Substitutions in a nanobody against an HPr family phosphocarrier protein

Target, an HPr family phosphocarrier protein from Bacillota: MVEEKVVLDNDIGLMGRPAANFIQTAKKFLADVYLERDHKVFNGKSIMSVLSMGAGKGAKFTLRTDGPDEKEALEALLTYLKHDITLY

Starting nanobody, numbered sequentially along the chain: DVQLVESGGGVVQPGGSLRLSCVASGYVSSSFSYGWYRQAPGKEREKVAHIGRRGYIRYADSAKGRFTISRDESKNTVYLQMNSLRPEDTAAYYCRAFDTVRLTFYWGQGTLVTVSS

Predicted starting complex, target first:
């Protein structure tokens, strides 16, 4: 299991299209994906779970991956959240 | 609800071995992941070992080659085999479970390990 803290910098945060794209990226990996915010944990492969987190601009959370490809999953999702999330 | 009870701690000489057990009871399933953590006096709690719900295992650098995590699902029990113990391994050892379905963490009460002459 590996984890990293994230701060969202895009205007709408991890909702709508950005959330859908996050899910599509997460589903490419065998590792389980979790988001932790305000002492609650969300399933990063469930669109309903991610949307229920309600993470807007400036939201802070921990991204956690757990599985055989956990390092690769973490890197890909961090790259998405820090760079690619603003592209669409 | 879920309860975790650790056991197997004690006093041991340097170079000795101990096997810790963590028995999970209550609403336990095969979808749980487990970890062992430790806290020495005056230090922050640190991860020692982790076993994922599908059996993927990871160790902290301080534990590699000396400690082994394992799981017996038929007994809802997780073990930490600690070999070649050193005085710096002296700590309270805690079992943590994570329910990957309910997305909830559980902690045990801890078991004391003292490594001294």
């Amino acid at each position: 299991m590996v984890e990293e803290k994230v701060v969202l910098d895009n205007d709408i945060g991890l909702m709508g299209r950005p959330a859908a794209n996050f899910i599509q990226t997460a589903k490419k990996f065998l590792a389980d994906v979790y988001l932790e915010r305000d002492h609650k944990v969300f399933n990063g492969k469930s669109i309903m779970s991610v949307l229920s987190m309600g993470a807007g601009k400036g939201a802070k959370f921990t991204l956690r991956t757990d599985g055989p490809d956990e390092k690769e999953a973490l890197e890909a999702l961090l790259t998405y959240l820090k760079h690619d999330i603003t592209l669409y | 609800d879920v309860q975790l009870v650790e056991s197997g701690g004690g006093v041991v000489q340097p170079g000795g071995s101990l096997r810790l057990s963590c028995v999970a009871s209550g609403y336990v399933s095969s979808s749980f992941s487990y970890g062992w953590y430790r806290q020495a006096p005056g230090k922050e709690r640190e991860k020692v070992a982790h076993i994922g719900r599908r059996g993927y295992i990871r160790y902290a650098d301080s534990a590699k080659g000396r400690f082994t995590i394992s799981r017996d699902e038929s007994k809802n029990t997780v073990y930490l085999q600690m070999n070649s113990l050193r005085p710096e391994d002296t700590a309270a050892y805690y079992c943590r479970a994570f329910d990957t379905v309910r997305l909830t963490f559980y902690w045990g009460q801890g078991t004391l390990v003292t490594v001294s002459s």

Every structure and every change in binding described here comes from computation, not from experiment.

1. Gly52, in the binder's CDR2, only grazes the target's Asp66. Is G52F predicted to raise binding? Result: It isn't; predicted binding falls sharply, and the starting design remains the current lead. The variant cannot be placed reliably on the target. Glycine has no side chain, so a plausible reading is that this spot has no room for a phenyl ring.

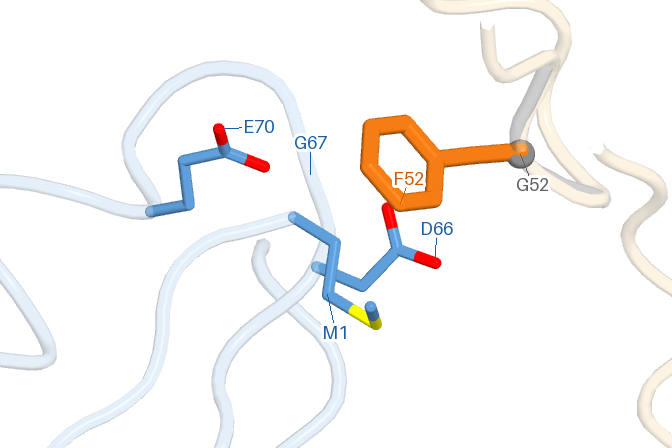
G52F is shown with the variant laid onto the earlier design's pose, the old residue in gray, the new one in orange and the target's Met1, Asp66, Gly67 and Glu70 in blue. Dashes in these pictures mark polar contacts in a single prediction; some don't hold up in repeat predictions, and the text doesn't count them.

2. Phe105, in the binder's CDR3, makes faint contact with Glu36, Val41 and Arg64 on the target's strands. Does F105W bring stronger predicted binding than the current lead's? Result: Yes, and the variant becomes the current lead. Trp105 rests against the target's Met1 and Arg64. The larger indole probably reaches surface that phenylalanine could only brush, and its electron-rich face is a good partner for arginine and methionine side chains.

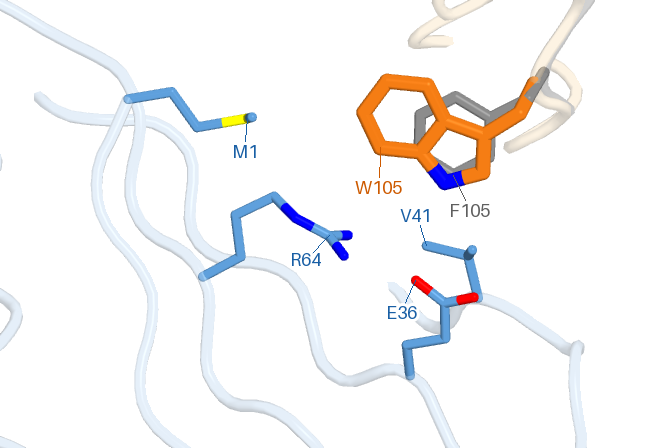
F105W is shown with the target's Met1, Glu36, Val41 and Arg64.

3. Tyr56, in the binder's CDR2, lies against the target loop formed by Gly67 and Pro68. In the model, does Y56L tighten or loosen the complex? Result: It loosens the complex greatly, so Tyr56 stays. No trustworthy binding arrangement emerges. Leucine is hydrophobic but has neither a flat ring nor a polar group, which suggests that greasiness alone is not enough here.

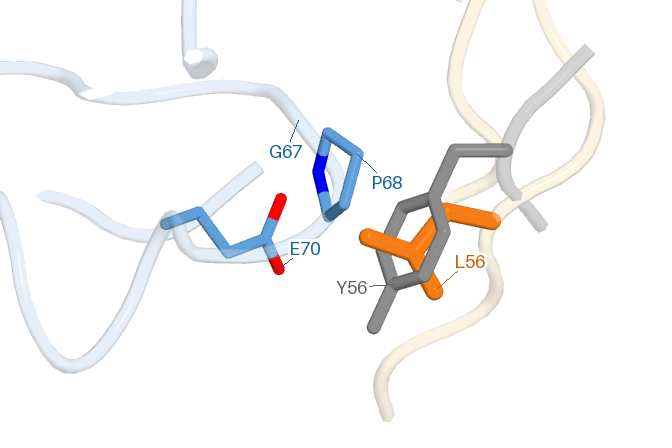
Y56L is shown with the target's Gly67, Pro68 and Glu70.

4. The binder's Tyr56, still covering the target's Gly67 and Pro68, also has the acidic target residues Asp66 and Glu70 nearby. Is Y56R expected to raise binding? Result: It isn't; expected binding drops steeply, and the substitution is discarded. The model finds no convincing way to dock the variant. A positive charge might seem suited to these neighbours, but arginine is long and would join the binder's Arg53, Arg54 and Arg58 in an already positive loop. Either feature could be the cause.

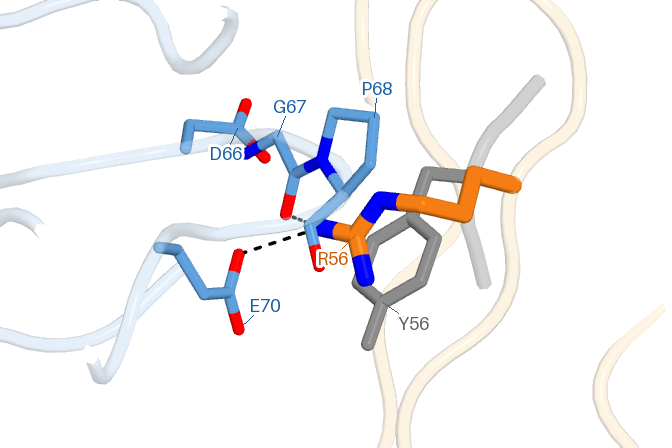
Y56R is shown with the target's Asp66, Gly67, Pro68 and Glu70.

5. Y56A reduces the binder side chain lying over the target's Gly67 and Pro68 to a methyl group. Does it give stronger computed binding than the current lead? Result: No, computed binding weakens greatly, and the lead is unchanged. The variant's position on the target is uncertain. Alanine presumably gives up the ring's contact without supplying any interaction in its place.

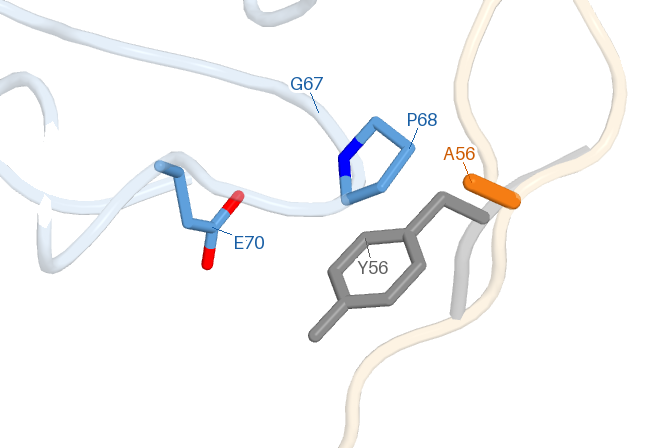
Y56A is shown with the target's Gly67, Pro68 and Glu70.

6. Thr100, in the binder's CDR3, just brushes the target's Tyr34 in the current lead. Does T100I tighten or loosen the modelled complex? Result: It loosens it by a wide margin, so Thr100 is kept. There is no dependable structure from which to read a cause. Isoleucine keeps threonine's branching but trades its hydroxyl for more hydrocarbon, so the position may prefer a polar side chain.

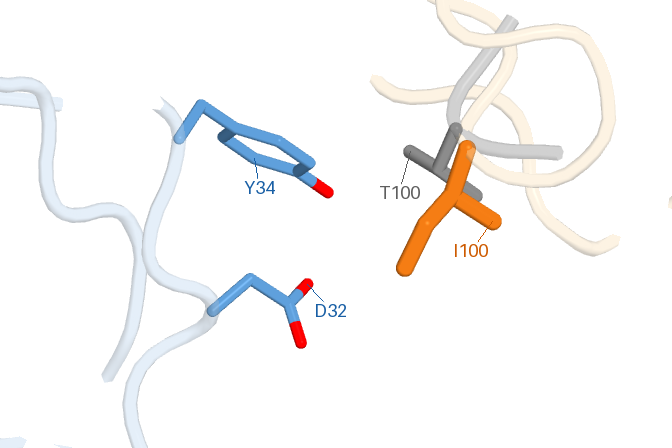
T100I is shown with the target's Asp32 and Tyr34.

7. Arg58, in the binder's CDR2, leans on Glu70 in a target helix and forms a salt bridge with it, while sitting close to the target's positively charged Lys71. Is R58S predicted to raise binding? Result: It isn't; predicted binding is about flat, and the lead keeps Arg58. Ser58 hydrogen-bonds to the backbone of the target's Met1. Elsewhere, the binder's Trp105 loses contact with Met1, and its Arg96 comes near the like-charged target Arg64. The new bond and the relief from Lys71 may roughly offset these costs and the lost salt bridge.

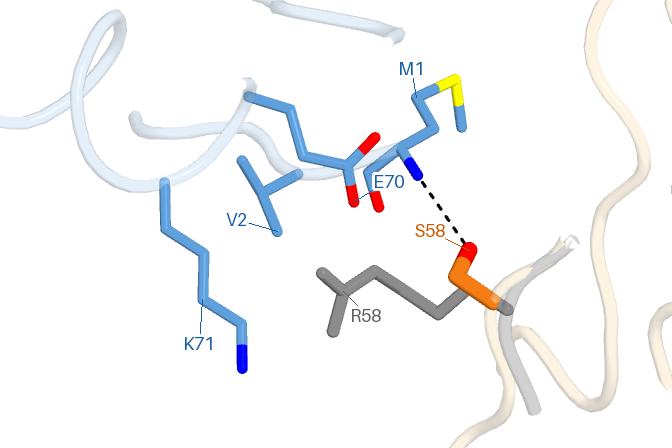
R58S is shown with the target's Met1, Val2, Glu70 and Lys71.

8. The binder's Trp105 sits against the target's Met1 and Arg64. Does W105E bring stronger expected binding than the current lead's? Result: No, expected binding weakens, and Trp105 stays. Glu105 holds no lasting contact with the target, not even with the oppositely charged Arg64, which now has the binder's Arg96 close by. This position appears to benefit more from a broad aromatic surface than from a complementary charge.

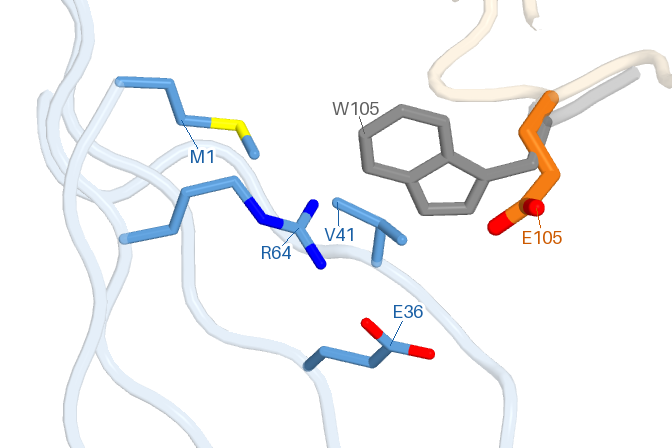
W105E is shown with the target's Met1, Glu36, Val41 and Arg64.

9. Ser33, in the binder's CDR1, makes only slight contact with the target's Asp66. In the model, does S33I tighten or loosen the complex? Result: It loosens the complex severely and is not carried forward. The variant finds no well-defined place on the target. A bulky nonpolar group may crowd the carboxylate of Asp66 or cut it off from water, an interpretation that would also fit G52F.

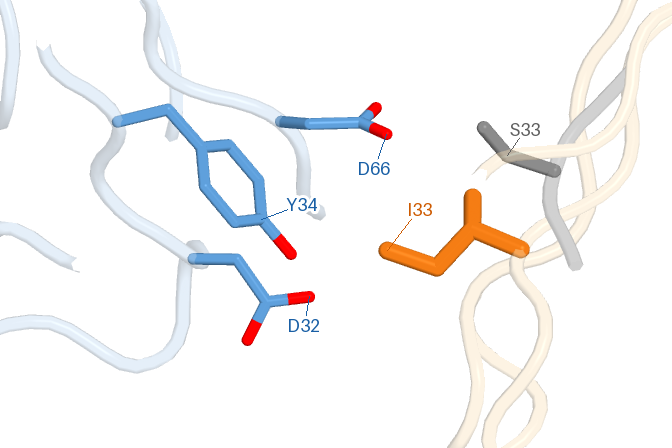
S33I is shown with the target's Asp32, Tyr34 and Asp66.

10. The binder's Tyr56 continues to rest on the target's Gly67 and Pro68. Is Y56N predicted to raise binding? Result: It is, and this variant, which also carries F105W, becomes the current lead. Asn56 keeps the contact with Gly67 and hydrogen-bonds to the target's Asp66 and Glu70. The binder's Arg58 also settles against the target's Val2 and Lys71. A compact, neutral amide can donate hydrogen bonds to both carboxylates, which probably more than repays the loss of the ring. Leucine and alanine have no such donor, and arginine may be too long to use its own.

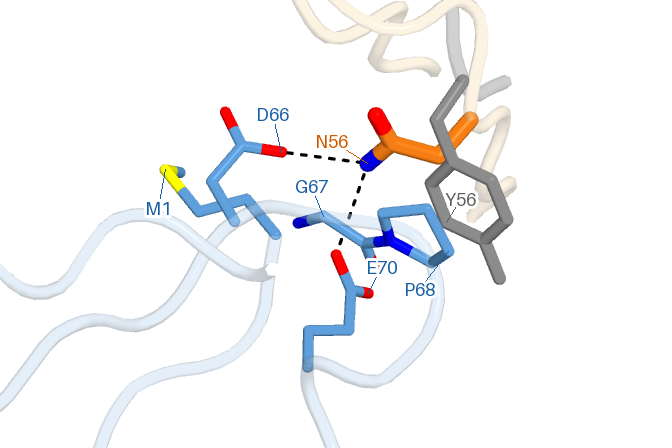
Y56N is shown with the target's Met1, Asp66, Gly67, Pro68 and Glu70.

11. Phe98, in the binder's CDR3, nestles against Tyr34 and Val41 on the target's strands. Does F98W give stronger computed binding than the current lead? Result: No, computed binding is far weaker, and Phe98 is retained. Trp98 keeps both contacts and even adds a hydrogen bond to Tyr34. However, the binder's Thr100 loses its hold on Tyr34, and its Trp105 comes away from the target's Arg64. The bigger ring seems to displace its neighbours, so the same exchange that helps at the loosely fitting position 105 hurts here.

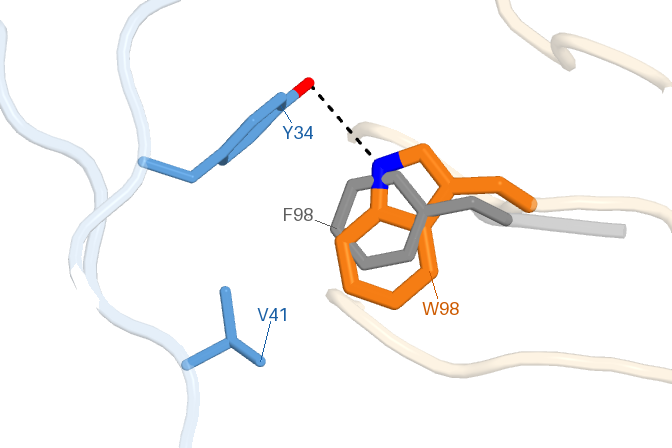
F98W is shown with the target's Tyr34 and Val41.

12. In the current lead, the binder's Thr100 now sits snugly against the target's Tyr34. Does T100N tighten or loosen the modelled complex? Result: Neither; the modelled complex is about as stable as before, and Thr100 stays. Asn100 only skims the target's Asp32 and Tyr34. Taken with T100I, this suggests that staying small and polar matters more here than close contact does.

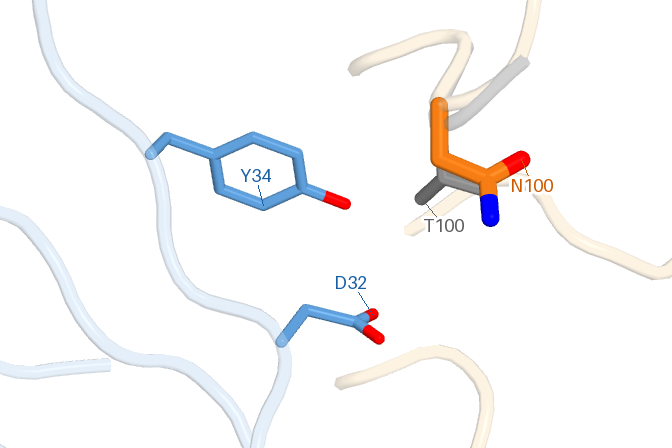
T100N is shown with the target's Asp32 and Tyr34.

13. The binder's Arg58 now lies along the target's Val2 and Lys71, despite sharing the lysine's charge, and keeps its salt bridge to Glu70. Is R58V expected to raise binding? Result: It isn't; it lowers expected binding and is set aside. Val58 hardly reaches the target's Met1 and Glu70. Unlike serine, valine has no side-chain hydrogen bond to offer in return for the salt bridge, which may explain the difference. The comparison is imperfect, because serine was tried before Asn56 was in place.

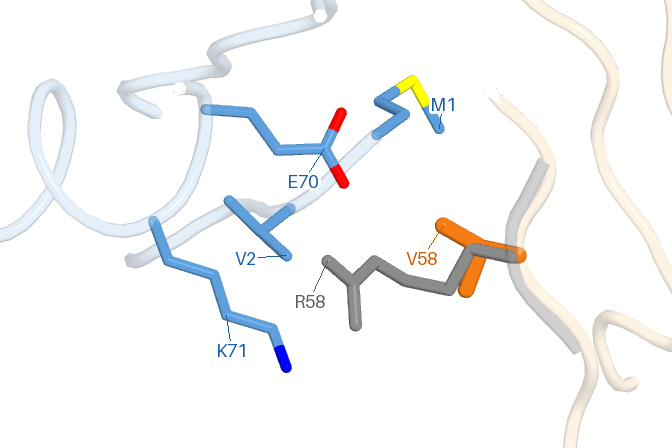
R58V is shown with the target's Met1, Val2, Glu70 and Lys71.

14. Leu103, in the binder's CDR3, fits against the target's Tyr34, Val41 and Phe42. Does L103Y bring stronger predicted binding than the current lead's? Result: No, predicted binding weakens greatly, so Leu103 remains. Tyr103 keeps Tyr34 and Val41 and reaches the target's Asn43, forming a hydrogen bond there. It gives up Phe42, though, and the binder's Thr100 slips off Tyr34. The longer side chain probably spoils a close hydrophobic fit.

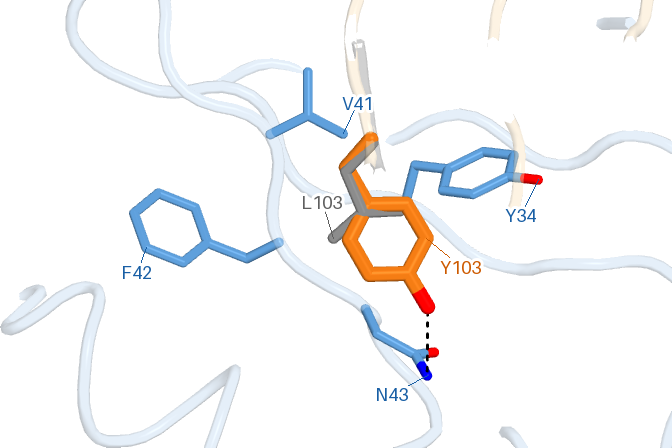
L103Y is shown with the target's Tyr34, Val41, Phe42 and Asn43.

15. L103T puts a smaller, polar residue where the binder's leucine meets the target's Tyr34, Val41 and Phe42. In the model, does it tighten or loosen the complex? Result: It loosens the complex greatly, and the lead is unchanged. Thr103 still contacts Tyr34 and Val41 and hydrogen-bonds to the Val41 backbone, but it misses Phe42. Both replacements for leucine gain a hydrogen bond and lose Phe42, which suggests that filling this nonpolar patch counts for more.

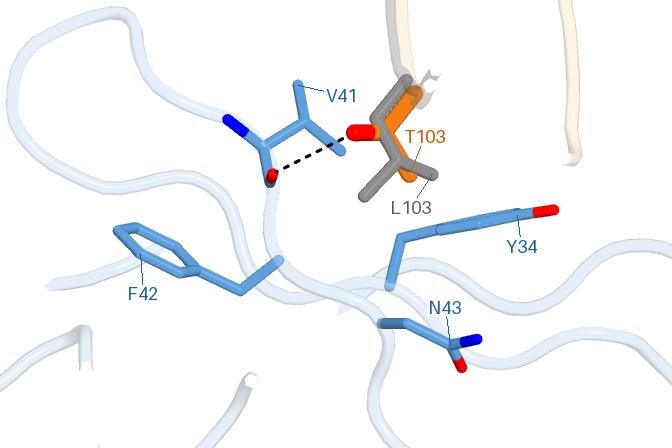
L103T is shown with the target's Tyr34, Val41, Phe42 and Asn43.

16. The binder's Asn56 touches the target's Gly67 and hydrogen-bonds to its Asp66 and Glu70. Is N56D predicted to raise binding? Result: It isn't; it lowers predicted binding, and Asn56 is kept. Asp56 still touches Gly67, but the hydrogen bonds are gone and its negative charge lies near both carboxylates. Since the two side chains are almost the same shape, the likely cause is the exchange of a donor for a repelling charge.

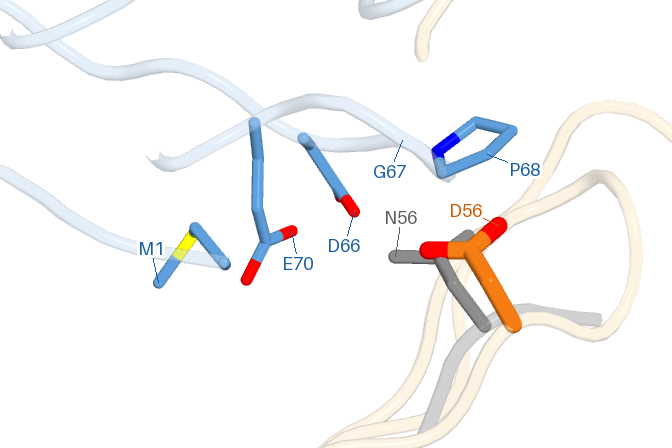
N56D is shown with the target's Met1, Asp66, Gly67, Pro68 and Glu70.

The best design overall is the lead from round 10, carrying F105W and Y56N. It is predicted to bind far better than the starting nanobody, and its modelled interface is moderately confident.

Final sequence: DVQLVESGGGVVQPGGSLRLSCVASGYVSSSFSYGWYRQAPGKEREKVAHIGRRGNIRYADSAKGRFTISRDESKNTVYLQMNSLRPEDTAAYYCRAFDTVRLTWYWGQGTLVTVSS

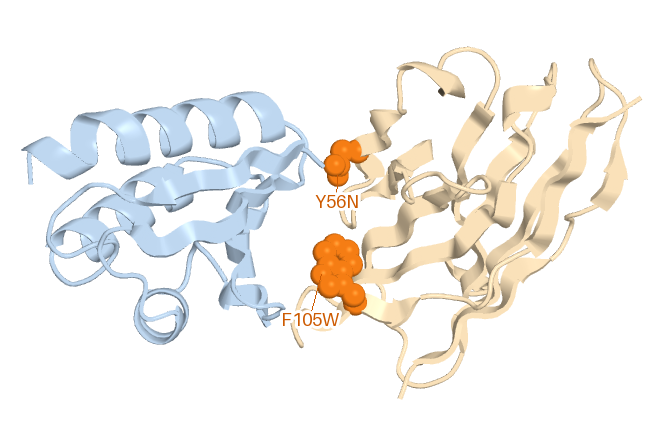
The whole final complex is shown with the target in pale blue, the binder in pale orange and the side chains changed by Y56N and F105W as orange spheres.

What, then, does this target want from a binder? On its strands, the predictions favor closely fitted nonpolar side chains from CDR3: Phe98 against the target's Tyr34 and Val41, Leu103 against those two and Phe42, and the broad ring of Trp105 against Arg64. Beside them, binder position 100 does best with a small polar residue, threonine or asparagine.

Near the target's acidic residues, the predictions favor polar partners from CDR2, above all the neutral donor Asn56 linking Asp66 and Glu70. The binder's Arg58 pairs with Glu70, although serine does about as well in the earlier lead. The final model also has the binder's His50 hydrogen-bonded to Asp66, its Arg53 paired with Asp32 and its framework Lys47 bonded to the backbone of Met1, though no round tests these three.

The predictions disfavor bulky nonpolar residues at binder positions 33, 52 and 100, negative charge at 56 or 105, leucine, alanine or arginine at 56, and valine at 58. At 98 and 103, they favor keeping the existing fit over adding a hydrogen bond that disturbs it.